# Minibinder design against a Verrucomicrobiota CRM domain-containing protein

The starting design was a 93-residue helical minibinder set against a CRM domain-containing protein from Verrucomicrobiota. All structures and binding effects described here were computed, and none was measured.

Target sequence: MSAPLTTRQICDLRGRAQRLEAVLKLGKLGITDGFLKSVNEALDQHELIKIKFADLKDQKRELAPQLATLTTSTLVTLIGNVAVLYRQQADPEKRKVDLD

Starting binder sequence: EEIEEFLENPFVTEFYIAEFKDFAEDLEEEHGKEFRKIFNEVLEIAEEAKSFSEFFRVVRKKFGGSTLRLVDADEEDIDNILAMYLYLKRLLQ

The two are predicted to dock like this:
């Protein structure tokens, strides 16, 4: 049903991430239902967001893919303590990120 | 290999450099002299490396295992190592 992102699309999203200001912080409580709600709302609004690991940094390589799975989003990259997530807005009129 | 394809997008390069710089500052605050020692060793490797591939191989060989967690250059985290390389080369300009 959904198509996975191509390597070219991922590279494009990584370039767009440079300008992002929509940042959520993952704290010591980890991936909570409240955090997931916040992430899903941010993805709906911005499509491309940054998640900064303010805590649990030694678990980031496990938590970042889990977060993408739980929000049905794509983990675009993980650099330092920042993960970039992407999920296309289902409503074409609300979309802000054009991959083509 | 294909990692150099990302270097064609200047926004990817600037993103990698900015995020690694912030990360390195956090590590220095957290670890002090231990981080500084490792950082200086990696900087020397970057200065001598003629390509990212050479840098990557040397860093992995020298810093494999738990030591790389302080610089977060895990052997499987090629993107973070690329960000480190780009940042260090920027400093060496």

The binder's first two helices lay against the target helix bearing Cys11, Arg14 and Gln18. Its second helix continued across the target's strands, near Lys50 and Ile79, to the loop at Gly80 and Asn81. The binder's fifth helix also met target Arg14 and Ile79, while an acidic binder loop paired with target Lys60 and Arg61.

Each mutant was compared with the parent sequence, meaning the best design up to that point.

## 1. Glu76 to Asp

Binder Glu76 sat in a loop with no lasting target contact. The Asp mutant was predicted to bind about as strongly as the parent sequence, which was retained. Asp made no lasting contact either, so shortening the acid probably changed little at the interface.

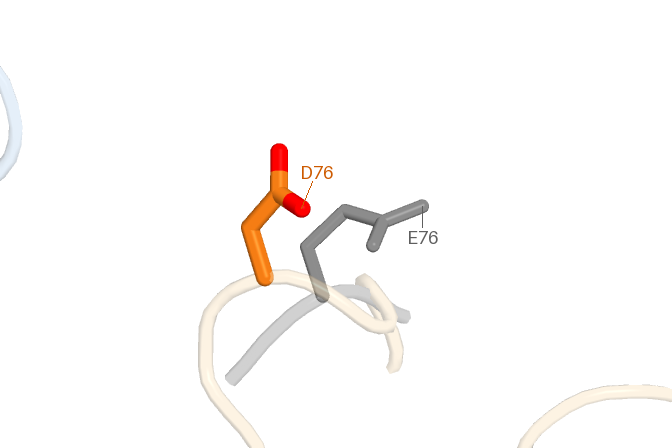
Glu76 to Asp, with the old side chain gray and the new one orange; target residues, blue in these close-ups, are too distant to appear here. The close-ups each come from a single predicted structure, whose polar contacts are dashed; only those that persist from model to model count as bonds in the text.

## 2. Glu5 to Met

Binder Glu5, in the first helix, had no stable contact with the target. Given Met here, the binder was expected to bind better, and this became the parent sequence. Met packed against target Thr7 and Cys11. Its flexible, nonpolar side chain probably covered that patch more readily than a charged one could.

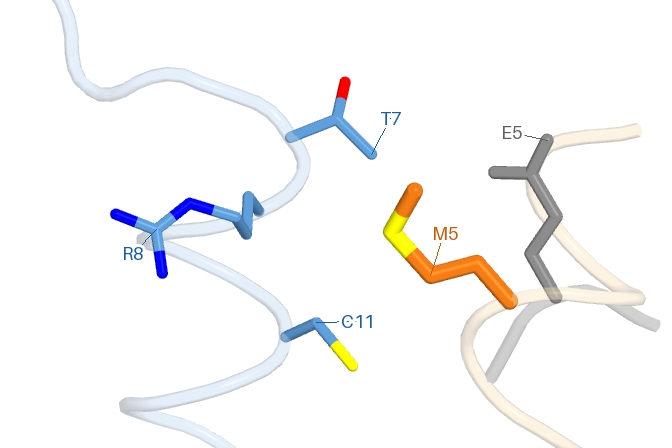
Glu5 to Met, with target Thr7, Arg8 and Cys11.

## 3. Phe11 to Asp and Asp26 to Glu

In the binder's second helix, Phe11 rested on target Gly15, and Asp26 formed salt bridges with target Lys52 and Lys57. With both mutations, the modelled grip improved, and both were carried forward.

Asp11 stayed against Gly15 and added a salt bridge to target Arg19. Glu26 kept the lysine pairings and hydrogen-bonded to target Asn81, while binder Asp79 gained a hydrogen bond to target Thr77. Both acids suited their basic surroundings, but this mutant could not separate their contributions.

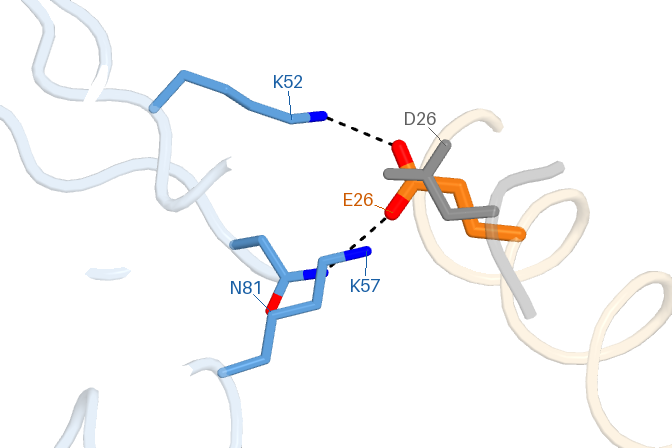
Asp26 to Glu, with target Lys52, Lys57 and Asn81.

## 4. Phe23 to Leu

Binder Phe23, in the second helix, lay on the target loop at Gly80 and Asn81. Leu tended to leave predicted binding alone and was not adopted. It touched only Gly80, and several contacts lapsed elsewhere, including the salt bridge from binder Glu30 to target Lys57. The aromatic ring appeared dispensable.

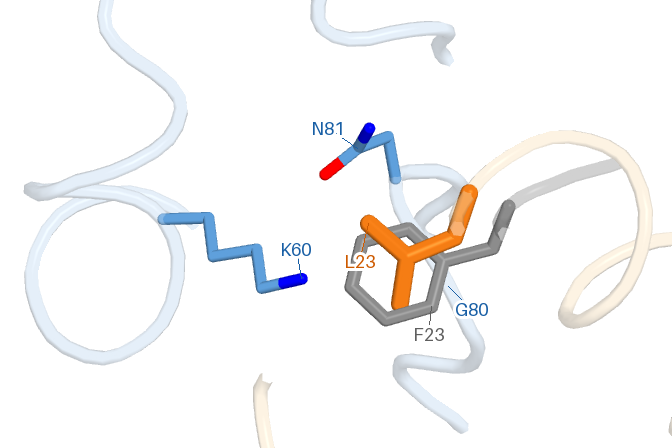
Phe23 to Leu, with target Lys60, Gly80 and Asn81.

## 5. Met5 to Glu

Binder Met5 packed against target Thr7, Arg8 and Cys11 in the parent sequence. Restoring Glu made for a likely poorer binder, so Met stayed. Glu only grazed Thr7 and Cys11, and binder Glu2 lost its packing against Thr7. This supported the inference that nonpolar coverage mattered here, even with an arginine nearby.

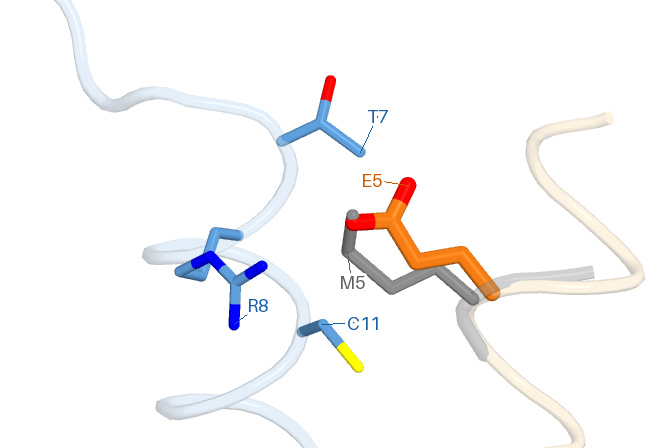
Met5 to Glu, with target Thr7, Arg8 and Cys11.

## 6. Asn9 to His and Val12 to Ile

Binder Asn9, in the loop between the first two helices, touched target Cys11, while Val12 in the second helix met Cys11 and Arg14. The double mutant was computed to bind more weakly than the parent sequence and was dropped.

Ile12 kept the same partners, but His9 had no lasting contact, and binder Phe6 lost target Thr7. Extra bulk may have disturbed the fit around Cys11, though neither mutation was tested alone.

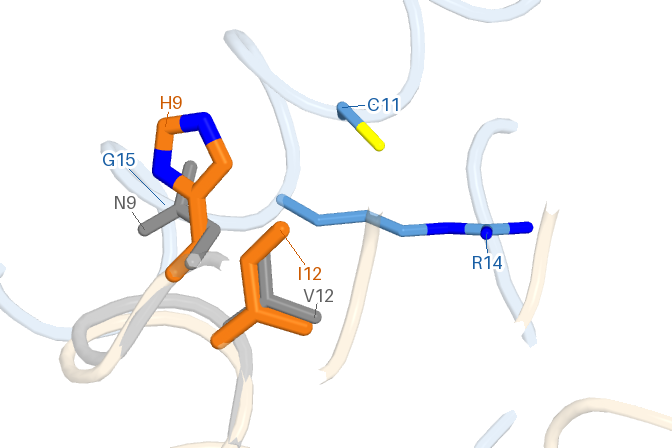
Asn9 to His and Val12 to Ile, with target Cys11, Arg14 and Gly15.

## 7. Tyr16 to Phe and Ala83 to Ile

Binder Tyr16, in the second helix, hydrogen-bonded to target Arg14 and packed against Arg14 and Ile79. Ala83, in the fifth helix, also met Ile79. Given both mutations, the binder was expected to bind far worse, and neither was kept.

No reliable bound arrangement emerged. Phe lacked the hydroxyl for the hydrogen bond, and Ile added bulk against the target strand; either could have been responsible.

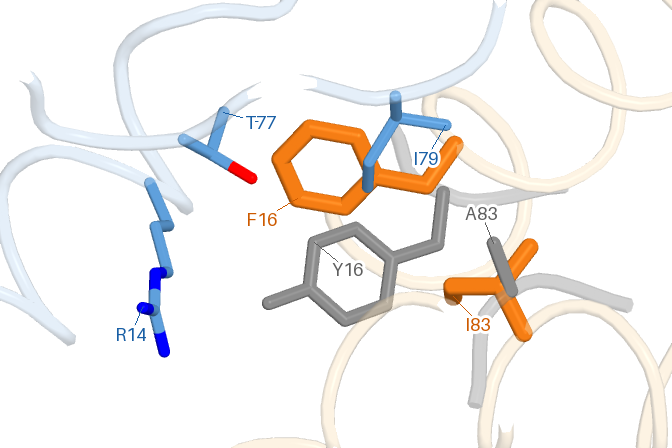
Tyr16 to Phe and Ala83 to Ile, with target Arg14, Thr77 and Ile79.

## 8. Phe20 to Tyr

Binder Phe20, in the second helix, only brushed target Ile79. With Tyr, the modelled grip was about the same, and the parent sequence stood. Tyr remained marginal to the interface, so its hydroxyl probably had little to offer. The hydrogen bond from binder Asp79 to target Thr77 disappeared without evident cost.

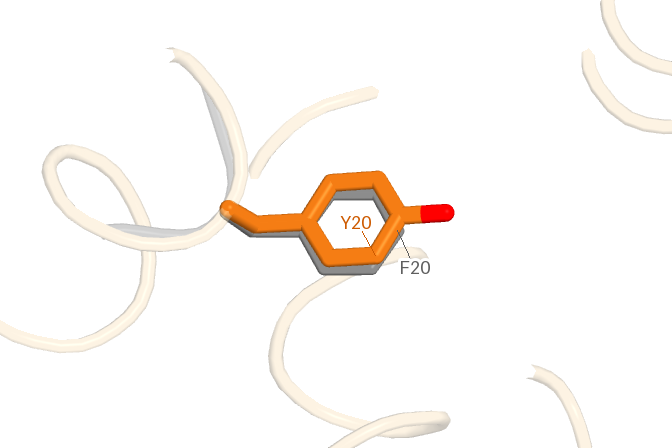
Phe20 to Tyr, with no target residue near enough to be drawn.

## 9. Phe23 to Tyr

Binder Phe23 covered target Gly80 and Asn81. Tyr made little difference to predicted binding, so Phe remained. The new ring covered the same residues, although binder Phe6 lost target Thr7 and binder Asp79 lost target Thr77. Together with the Leu mutant, this suggested a site tolerant of different large side chains.

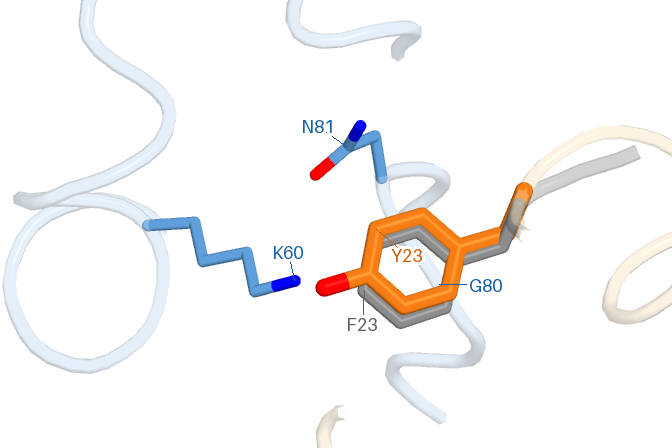
Phe23 to Tyr, with target Lys60, Gly80 and Asn81.

## 10. Ala83 to Val

Binder Ala83 set its methyl group against target Ile79. Val yielded what was likely a much poorer binder and was rejected. The complex could not be modelled with confidence. A branched side chain probably did not fit here, so Ile83 alone might explain mutant 7, leaving the effect of Phe16 unresolved.

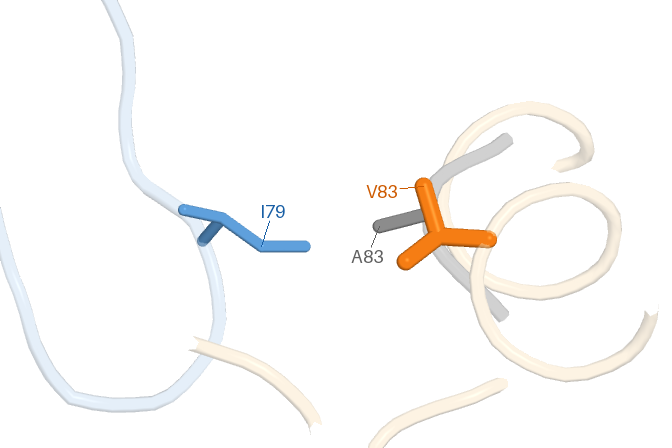
Ala83 to Val, with target Ile79.

## 11. Phe15 to Leu

Binder Phe15, in the second helix, reached target Ala17 and Gln18 on the helix, as well as Thr77 and Val84. The Leu mutant was predicted to bind more strongly and became the parent sequence.

Leu packed against target Arg14, Ala17 and Gln18, giving up Thr77 and Val84; binder Asp79 also lost its hydrogen bond to Thr77. A smaller hydrophobic side chain may have seated more comfortably against the target helix.

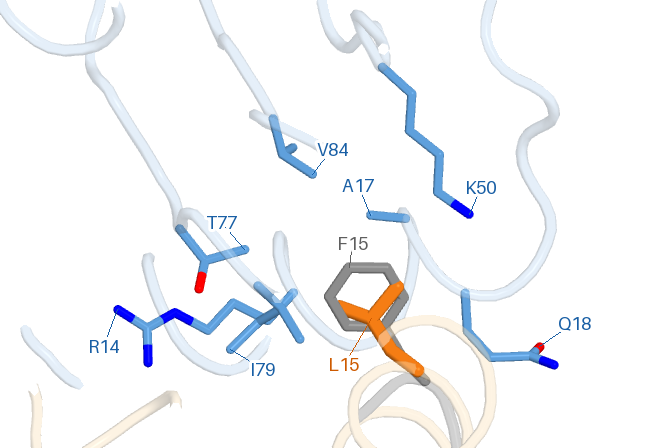
Phe15 to Leu, with target Arg14, Ala17, Gln18, Lys50, Thr77, Ile79 and Val84.

## 12. Glu26 to Asp

Binder Glu26 paired with target Lys52 and Lys57 and hydrogen-bonded to Asn81. Given Asp again, the binder was expected to bind much as before, and Glu stayed. Asp held only the Lys52 salt bridge, suggesting that charge mattered more than reach. This pointed to Asp11 as the likelier source of the gain in mutant 3, although the parent sequence had since changed.

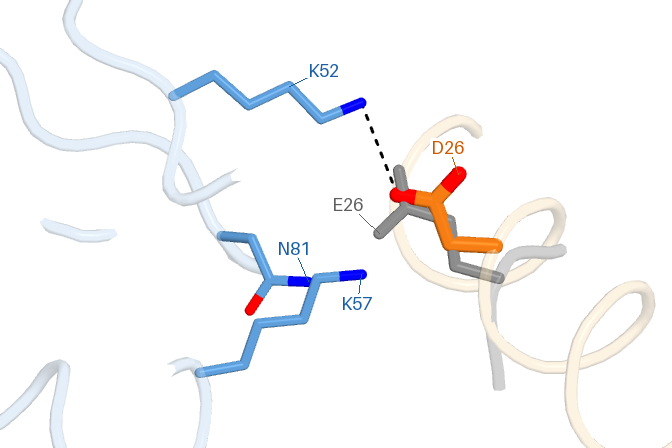
Glu26 to Asp, with target Lys52, Lys57 and Asn81.

## 13. Glu26 to Pro

Binder Glu26 reached target Lys52, Lys57 and Asn81 from within the second helix. With Pro, the predicted grip was far worse, and the mutant was discarded. No dependable binding pose was found. Proline removed the charge and, lacking a backbone amide hydrogen, may also have distorted the helix.

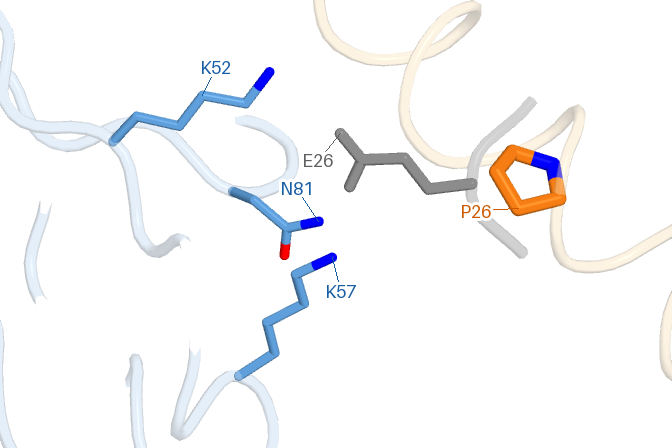
Glu26 to Pro, with target Lys52, Lys57 and Asn81.

## 14. Glu14 to Ser

Binder Glu14, in the second helix, leaned on target Gln18. Ser left computed binding essentially unchanged and was not carried forward. It still touched Gln18, so that contact apparently needed neither a long side chain nor a charge.

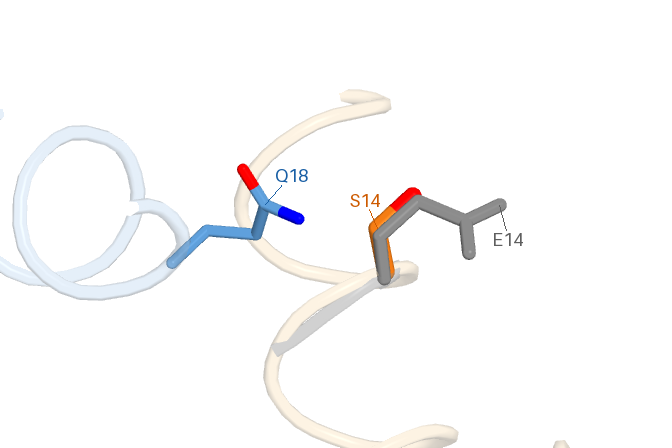
Glu14 to Ser, with target Gln18.

## 15. Glu1 to Ser

Glu1, at the binder's amino terminus, made no sustained target contact. Ser gave a likely better binder, which became the parent sequence. Ser had no sustained contact either, and binder Asp72 lost its salt bridge to target Lys60. The contacts did not explain the gain.

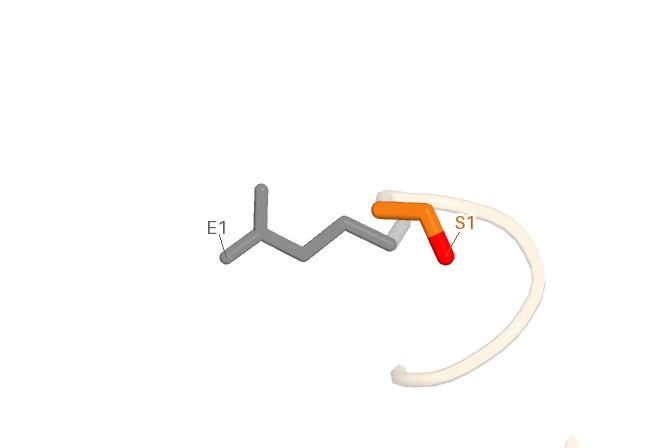
Glu1 to Ser, with no target residue near enough to be drawn.

## 16. Glu26 to Lys

Binder Glu26 engaged target Lys52, Lys57 and Asn81. The Lys mutant was computed to bind far more weakly than the parent sequence and was set aside. It placed a positive charge beside Lys52, probably turning attraction into repulsion. The return of the salt bridge from binder Asp72 to target Lys60 did not compensate.

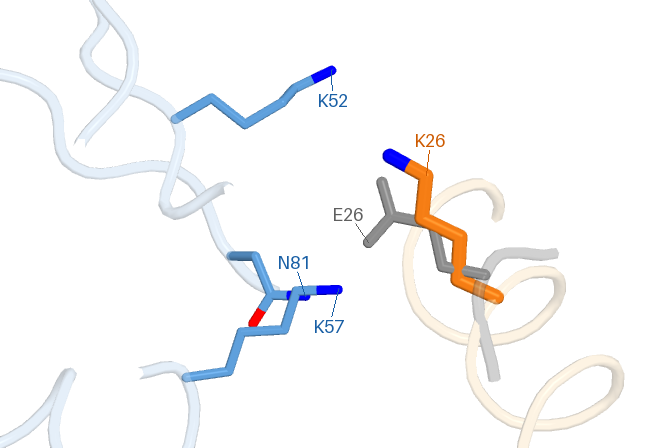
Glu26 to Lys, with target Lys52, Lys57 and Asn81.

## 17. Glu14 to Ile

Binder Glu14 lay against target Gln18. Given Ile, the binder was expected to bind no differently, so Glu remained. Ile also packed against Gln18. With acidic, small polar and hydrophobic residues faring alike, this position seemed to contribute little.

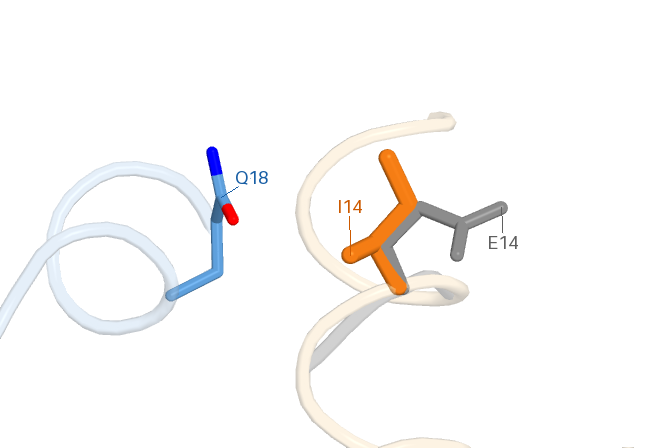
Glu14 to Ile, with target Gln18.

## 18. Leu15 to Lys

Binder Leu15 nestled against target Arg14, Ala17 and Gln18. With Lys, the modelled grip was much worse, and Leu was retained. The prediction gave no trustworthy placement of the binder. A positive charge was probably ill suited to a packing site near target Arg14 and Lys50.

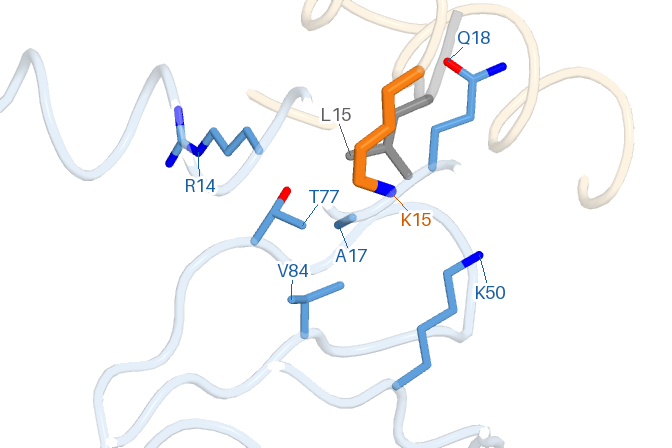
Leu15 to Lys, with target Arg14, Ala17, Gln18, Lys50, Thr77 and Val84.

## 19. Leu15 to Ala

Binder Leu15 filled the space beside target Arg14, Ala17 and Gln18. Ala worsened predicted binding and was not kept. It reached only Gln18. Salt bridges from binder Asp11 to target Arg19 and from binder Glu26 to target Lys57 were lost, though binder Asp72 regained target Lys60. Ala was probably too small, making Leu the best fit among the residues tried.

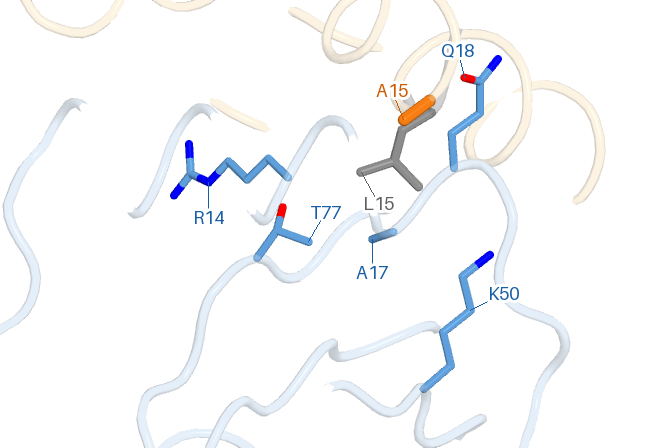
Leu15 to Ala, with target Arg14, Ala17, Gln18, Lys50 and Thr77.

## The final design and what the target wants

The best design was mutant 15, which carried Glu1 to Ser, Glu5 to Met, Phe11 to Asp, Phe15 to Leu and Asp26 to Glu. It was predicted to bind far better than the starting design, with a confidently modelled interface.

Final binder sequence: SEIEMFLENPDVTELYIAEFKDFAEELEEEHGKEFRKIFNEVLEIAEEAKSFSEFFRVVRKKFGGSTLRLVDADEEDIDNILAMYLYLKRLLQ

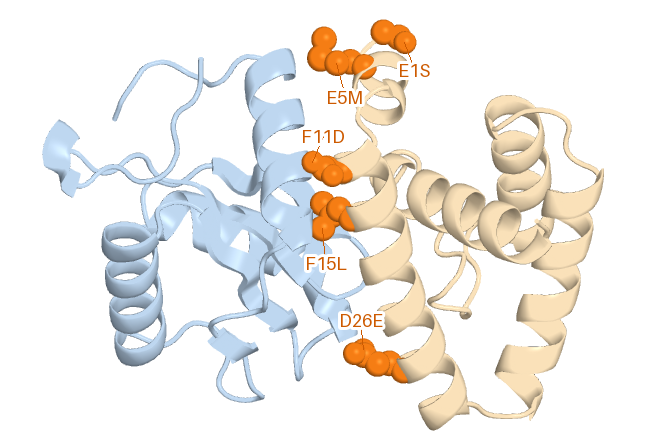
The final complex, with the target pale blue, the binder pale orange and side chains that differ from the start as orange spheres.

The predictions favored well-fitted nonpolar packing along the target helix: binder Met5 over target Thr7, Arg8 and Cys11, and a medium-sized hydrophobic residue, Leu15, beside target Arg14, Ala17 and Gln18. Against target Ile79, they favored a small residue, Ala, at binder position 83. Binder Asn9, Val12 and Tyr16 were prudent to keep, although each was changed only as part of a pair.

Around this packing, the predictions favored acids facing the target's basic residues. Either Glu or Asp served at binder position 26 near target Lys52, and Asp11 probably helped through target Arg19. Binder Glu19, Glu30, Asp72, Asp77 and Asp79 also formed salt bridges but were never varied. Binder positions 14, 20, 23 and 76 tolerated the substitutions tried, and Ser1 was preferred for no visible reason.

The models argued against Glu at binder position 5, Ala or Lys at 15, Pro or Lys at 26, and branched bulk at 83.